The target is Cupin, from Candidatus Daviesbacteria.

Target sequence: MKYSSLKDIVETGVSHNPEIKKKVLIANGQVPHLTQLAKTILAAGQVAGSHIHQDMYEIFLAENGTGEIIVNDNKYSLIPGACVTIDPGEKHEITNTGKNDLVLTIIGMNLHG

Starting binder sequence: SAQILQELEDQMNDAVIQWNQDIQEGADPRRAYRRFLRIARRVIRGVKRAIREGIDVRRARRLLRIFRRQARQVRAVLKRLQ

In silico complex, binder last:
């Protein structure tokens, strides 16, 4: 049994966007098949830059704010309740297009095991 | 170089992740803090050195602010657990 609360989670940076705040609630290796469960916050105008994960699925659930996600070359709206699953090998980029914080829940799942 | 700053950023993020895991798994908060602090001090010294040597100073100053904020957050959590 493991317990955590967002108030007790110390933030990390996103690997190539250190200004973007991420709180990792469940890290890779803690729960089988899960690479992470995290909350990320993009301030107004922030961009989580384009990247590709070859070896995992990534799920984004928009909790608050307004944004866009580009998957390969297609654009999708990120408003509260929007959920996007990114398959392995799909290029994706997230932009906060609103005036308030864009708050996302992130789930990463191993492709193998 | 830019590689050195990336390595310091990765080390600090790994230290924060390990701190969060230690607390979630019920480790002794003071022992977990000593482990974290040892790494955080080394990383912060590395960034300060990069600033003194003129290596990518704008990025290095930004990382120093971020790392100090992370260290303050860890200490705040420690105080709440005591």
């Amino acid at each position: 049994m493991k317990y955590s609360s967002l108030k007790d989670i110390v933030e990390t940076g996103v690997s190539h966007n250190p200004e973007i705040k991420k709180k990792v609630l469940i890290a890779n290796g803690q729960v089988p098949h899960l690479t992470q469960l995290a909350k990320t916050i993009l301030a107004a105008g922030q961009v989580a830059g384009s990247h590709i994960h070859q070896d995992m699925y990534e799920i984004f659930l928009a909790e608050n704010g307004t944004g866009e996600i580009i998957v390969n070359d297609n654009k999708y709206s990120l408003i509260p309740g929007a959920c996007v699953t990114i398959d392995p090998g799909e290029k994706h980029e997230i932009t906060n297009t609103g005036k308030n914080d864009l708050v996302l829940t992130i789930i990463g799942m191993n492709l193998h095991g | 170089s830019a590689q050195i700053l990336q390595e310091l950023e990765d080390q600090m993020n790994d230290a924060v992740i390990q701190w969060n895991q230690d607390i979630q798994e019920g480790a002794d908060p003071r022992r977990a803090y000593r482990r974290f602090l040892r790494i955080a001090r080394r990383v912060i010294r590395g960034v300060k050195r990069a600033i003194r040597e003129g290596i990518d100073v704008r990025r290095a100053r930004r990382l120093l602010r971020i790392f100090r904020r992370q260290a303050r957050q860890v200490r705040a959590v420690l105080k709440r657990l005591q």

All structures and outcomes here were computed, and none was confirmed by experiment.

## Round 1: positions 9 and 63

The predicted effect of p.Glu9Asp + p.Leu63Met on target engagement was negligible, and the starting design remained the current lead. Binder Glu9 in helix 1 and Leu63 in helix 3 had both rested against Pro18, in a target loop. Neither the shorter aspartate nor the more flexible methionine kept a steady contact, suggesting that this packing contributed little.

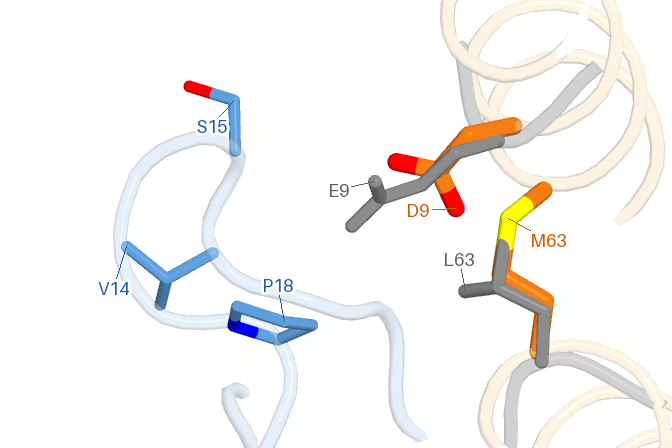
Close-up of p.Glu9Asp + p.Leu63Met near target Val14, Ser15 and Pro18, with old side chains gray, new ones orange and target residues blue. Here and below, any dashes link polar atoms that lie close in one sampled model; the text goes by what most predictions agree on, which may be fewer bonds.

## Round 2: positions 6 and 24

Carrying p.Gln6Ser + p.Gln24Leu, the binder was expected to attach about as firmly as the current lead, and the pair was dropped. Position 6 made no steady contact either way. Binder Gln24 had packed against target Ser4 and hydrogen-bonded to Gln30 and the Leu25 backbone. Leucine still touched Ser4 and bonded to Gln30 through its own backbone, so the glutamine amide seemed dispensable. Binder Asn20 also lost its packing against target Ile9.

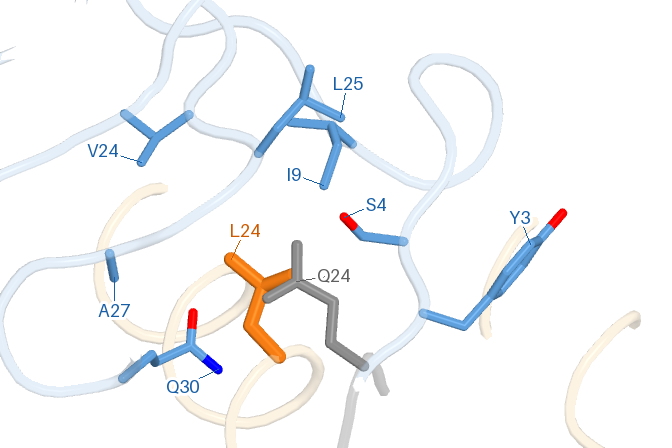
Close-up of p.Gln24Leu with target residues including Ser4, Leu25 and Gln30.

## Round 3: positions 24 and 25

Here p.Gln24Pro + p.Glu25Met lowered predicted binding and was discarded. Binder Glu25 had only grazed target Lys2 and Gln30, while Gln24 had made the hydrogen bonds just described. The variant could not be placed reliably on the target. Proline lacks a backbone NH and may have distorted helix 1, although its effect could not be separated from the methionine's.

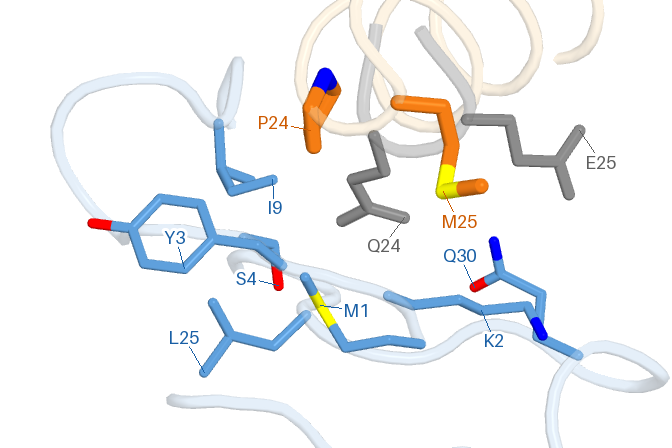
Close-up of p.Gln24Pro + p.Glu25Met with target residues including Lys2, Ser4, Leu25 and Gln30.

## Round 4: position 17

The p.Ile17Tyr variant, set against the current lead, was modelled as a roughly equivalent binder and was not kept. Ile17, in helix 1, had packed against target Thr12, whereas the larger tyrosine lay against Ala27. Binder Gln24 also lost its hydrogen bond to target Gln30. The ring apparently traded one contact for another.

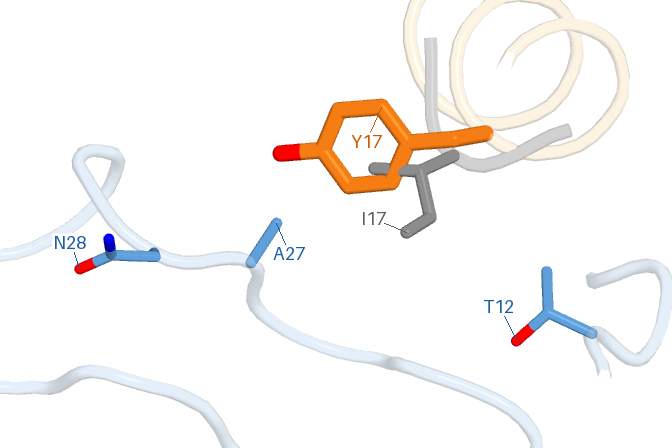
Close-up of p.Ile17Tyr with target Thr12, Ala27 and Asn28.

## Round 5: position 25

For the p.Glu25Tyr variant, predicted affinity stayed about level, leaving the current lead unchanged. Tyrosine packed against target Lys2 and Gln30, which the glutamate had merely brushed. Covering these polar residues at the edge of the interface seemed to offer little.

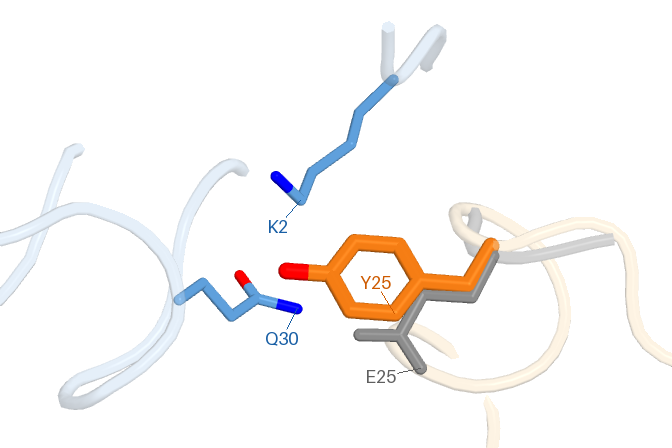
Close-up of p.Glu25Tyr with target Lys2 and Gln30.

## Round 6: position 77

With p.Val77Ala, computed engagement was comparable to the current lead's, so valine stayed. Val77, in helix 3, had packed against target Asp8; alanine only skimmed Val10. Binder Gln70 and Gln73 lost their hydrogen bonds to the target Glu11 backbone, and Gln73 came off Val10. In helix 1, however, Gln6 gained contact with target His16 and Ile17 with target Val24, perhaps offsetting those losses.

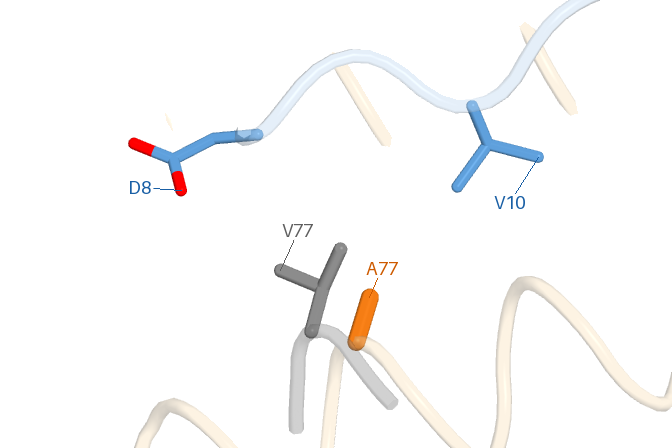
Close-up of p.Val77Ala with target Asp8 and Val10.

## Round 7: positions 17 and 24

Carrying p.Ile17Met + p.Gln24Ala, the binder was predicted to attach more firmly, and this variant became the current lead. Met17 kept the isoleucine's contact with target Thr12 and also reached Val24, on a target strand, a hydrophobic partner suited to its long, flexible side chain. Binder Ala24 gave up the glutamine's contacts and formed a backbone-to-backbone hydrogen bond with target Tyr3, possibly because a small residue let the chains approach. Neither mutation was tested alone, so the gain belonged to the pair.

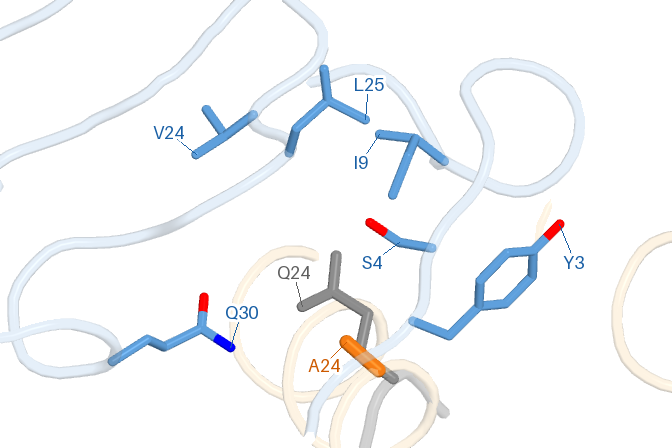
Close-up of p.Gln24Ala with target residues including Tyr3, Ser4, Leu25 and Gln30.

## Round 8: positions 9 and 69

Here p.Glu9Ala + p.Arg69Lys kept modelled binding about steady and was not carried forward. Binder position 9 again lost its contact with target Pro18 at no evident cost. In helix 3, lysine preserved the arginine's salt bridge to target Glu11, suggesting that either positive side chain could serve.

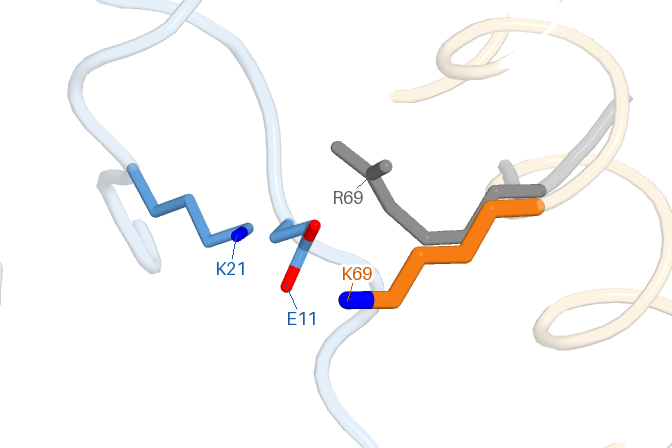
Close-up of p.Arg69Lys with target Glu11 and Lys21.

## Round 9: position 57

The p.Val57Pro variant was computed to bind about as well as the current lead and was set aside. Neither residue made steady contact with the target from this site in helix 3, which probably explained why even proline was tolerated.

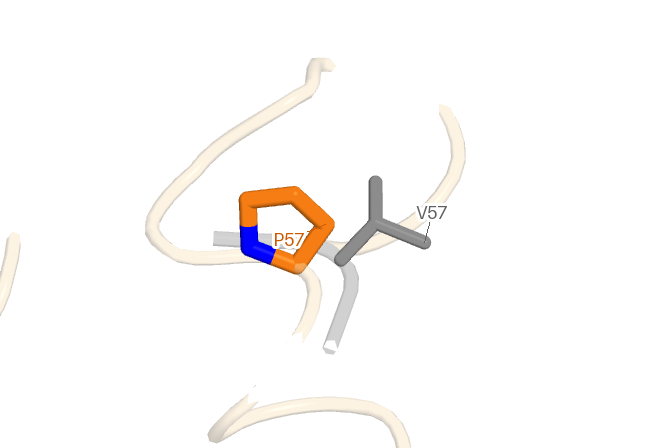
Close-up of p.Val57Pro, with no target residue near enough to be drawn.

## Round 10: position 16

For the p.Val16Lys variant, predicted affinity fell sharply, and the mutation was rejected. Binder Val16, in helix 1, had packed against Val10 and Thr12 of the target loop. With lysine, no dependable binding arrangement emerged. A long, charged side chain was probably a poor match for the methyl groups of those two residues.

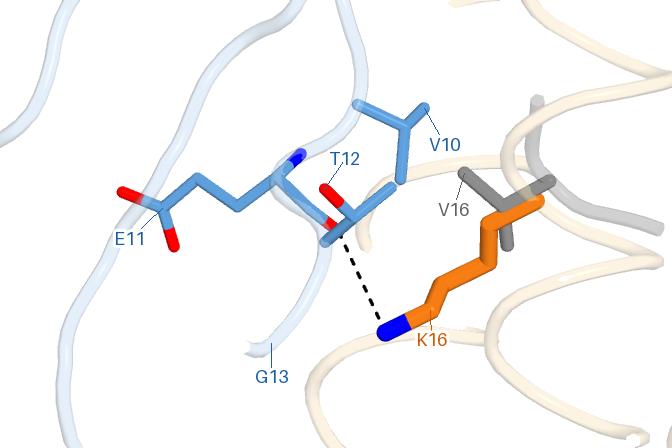
Close-up of p.Val16Lys with target Val10, Glu11, Thr12 and Gly13.

## Round 11: position 70

The effect of p.Gln70Arg was improved predicted engagement, and it joined the current lead. Gln70, in helix 3, had hydrogen-bonded to the backbone of target Glu11. Arginine retained that bond, added a salt bridge to the Glu11 side chain and packed against Glu11 and Thr12. Its length and positive charge likely suited this acidic stretch of loop. Elsewhere, binder Gln6 gained a hydrogen bond to target His16, while binder Gln73 lost its bond to the Glu11 backbone.

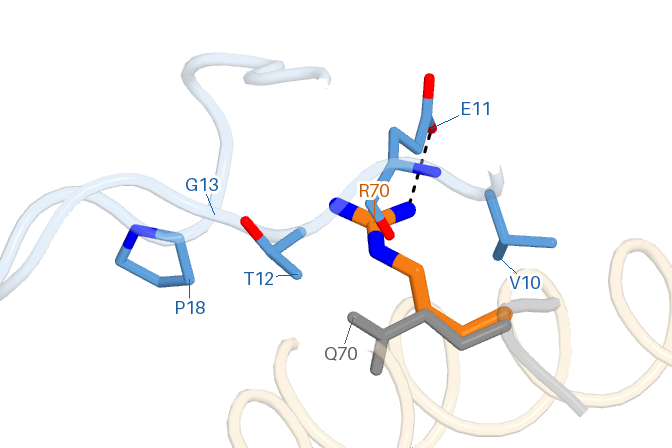
Close-up of p.Gln70Arg with target residues including Glu11, Thr12 and Pro18.

## Round 12: position 20

Carrying p.Asn20Ile, the binder was expected to attach far less firmly, so asparagine was retained. Asn20, in helix 1, had packed against target Ile9 and Val10 and hydrogen-bonded to the Val10 backbone. The isoleucine variant gave no trustworthy model of the complex. Despite the hydrophobic neighbours, the site appeared to need a polar partner for that backbone, though isoleucine's branched shape may also have clashed.

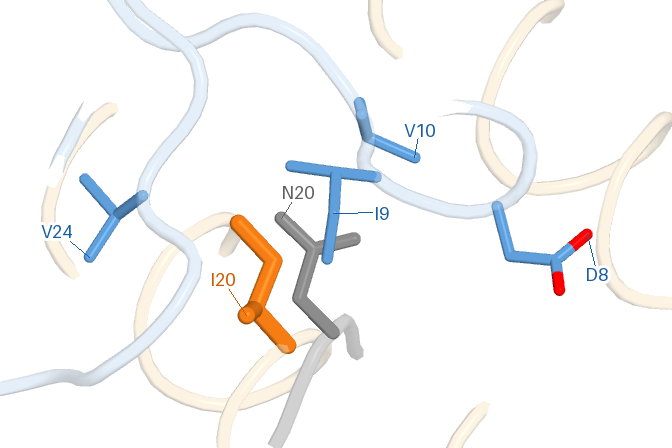
Close-up of p.Asn20Ile with target Asp8, Ile9, Val10 and Val24.

## Round 13: position 16

Here p.Val16Ile raised predicted binding and was adopted into the current lead. Isoleucine packed against the same target residues as valine, Val10 and Thr12. Its extra carbon plausibly filled the space better while keeping the site nonpolar, unlike lysine. Binder Arg70 meanwhile switched its backbone hydrogen bond from target Glu11 to Pro18, and binder Gln73 lost its remaining hydrogen bond to Glu11.

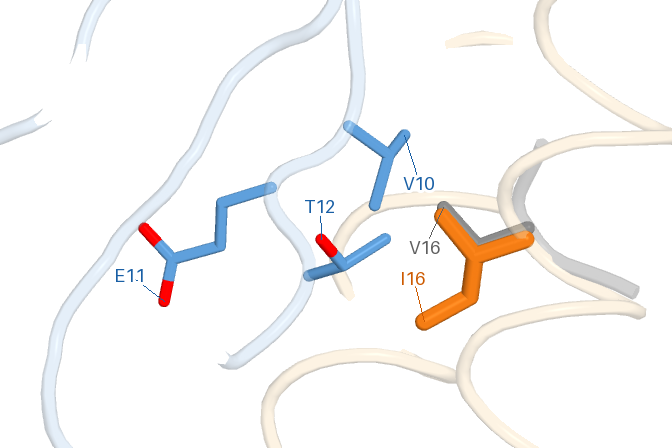
Close-up of p.Val16Ile with target Val10, Glu11 and Thr12.

## Round 14: position 74

The p.Val74Ala variant, set against the current lead, was modelled as a weaker binder and was dropped. Val74 had packed against target Val10 from helix 3, and alanine scarcely reached it. Binder Trp19 gained contact with Val10, and Ile16 and Gln73 made new contacts with target Glu11, while Gln6 lost its packing on target His16. The new contacts apparently could not replace the snug valine-to-valine fit.

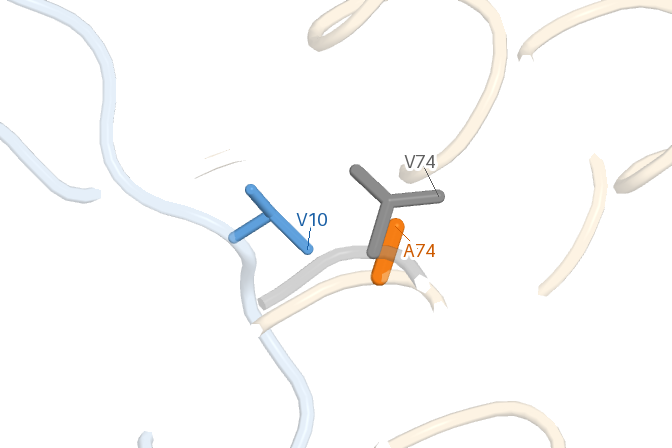
Close-up of p.Val74Ala with target Val10.

## Round 15: position 35

For the p.Arg35Lys variant, computed affinity stayed essentially level, and the current lead stood. This helix 2 position had no steady target contact before or after, and the exchange preserved its charge.

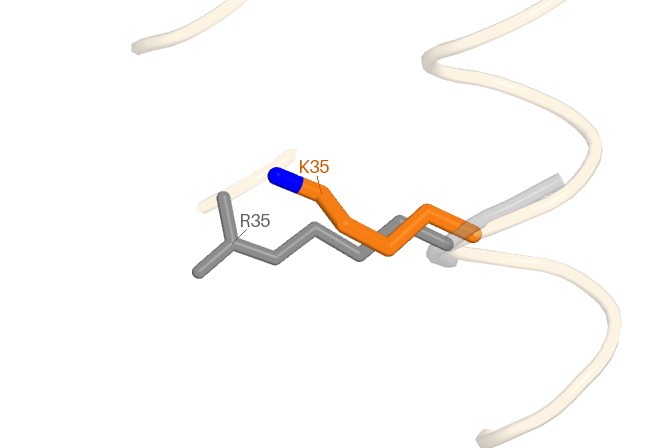
Close-up of p.Arg35Lys, with no target residue near enough to be drawn.

## Round 16: position 25

With p.Glu25Asn, predicted engagement was comparable to the current lead's, and the mutation was not taken up. The glutamate's glancing contact with target Gln30 disappeared. Together with the tyrosine result, this suggested that binder position 25 mattered little.

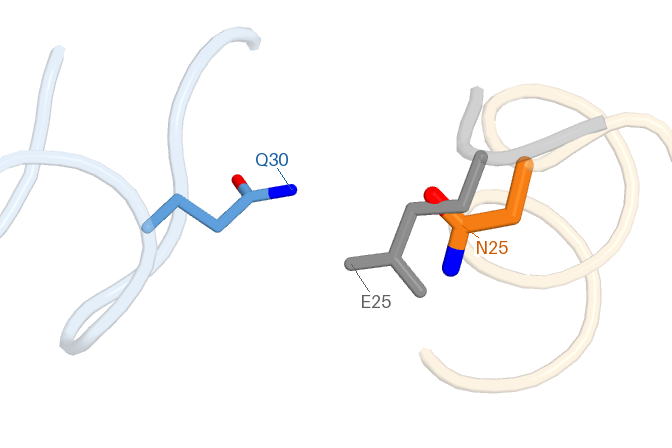
Close-up of p.Glu25Asn with target Gln30.

## The best design and what the predictions favored

The best design carried p.Val16Ile + p.Ile17Met + p.Gln24Ala + p.Gln70Arg. It was predicted to bind far better than the starting design, with a confidently modelled interface.

Final binder sequence: SAQILQELEDQMNDAIMQWNQDIAEGADPRRAYRRFLRIARRVIRGVKRAIREGIDVRRARRLLRIFRRRARQVRAVLKRLQ

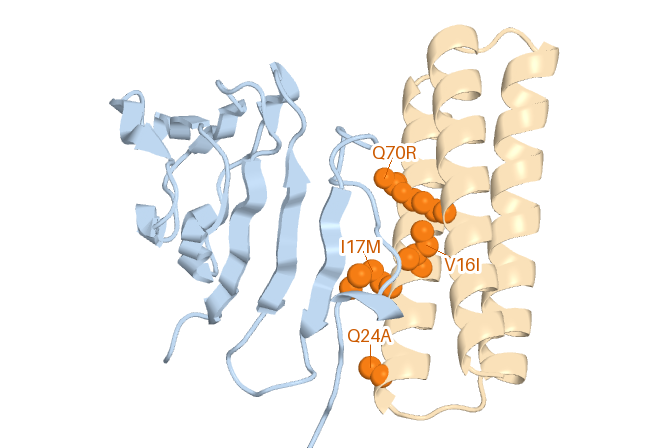
The whole final complex, with the target pale blue, the binder pale orange and side chains that differ from the start as orange spheres.

The predictions favored a binder whose helices 1 and 3 gripped the target loop around Val10, Glu11 and Thr12. Target Val10 called for branched hydrophobic side chains, with isoleucine preferred to valine at binder position 16 and valine to alanine at 74. Its backbone favored a hydrogen-bonding partner, supplied by binder Asn20. Target Glu11 favored positive charge: arginine at binder position 70, and arginine or apparently lysine at 69. Binder Met17, spanning target Thr12 and Val24, was favored together with a small alanine at binder position 24.

Around this core, binder Asn13 hydrogen-bonded to the target Gly13 backbone, and binder Arg62 and Arg80 formed salt bridges with target Glu19 and Asp8, although none of the three was tested. Binder positions 9, 25, 35, 57, 63 and 77 tolerated at least some substitution. The predictions argued against lysine at binder position 16, isoleucine in place of Asn20, a smaller residue at 74 and, less certainly, proline at 24.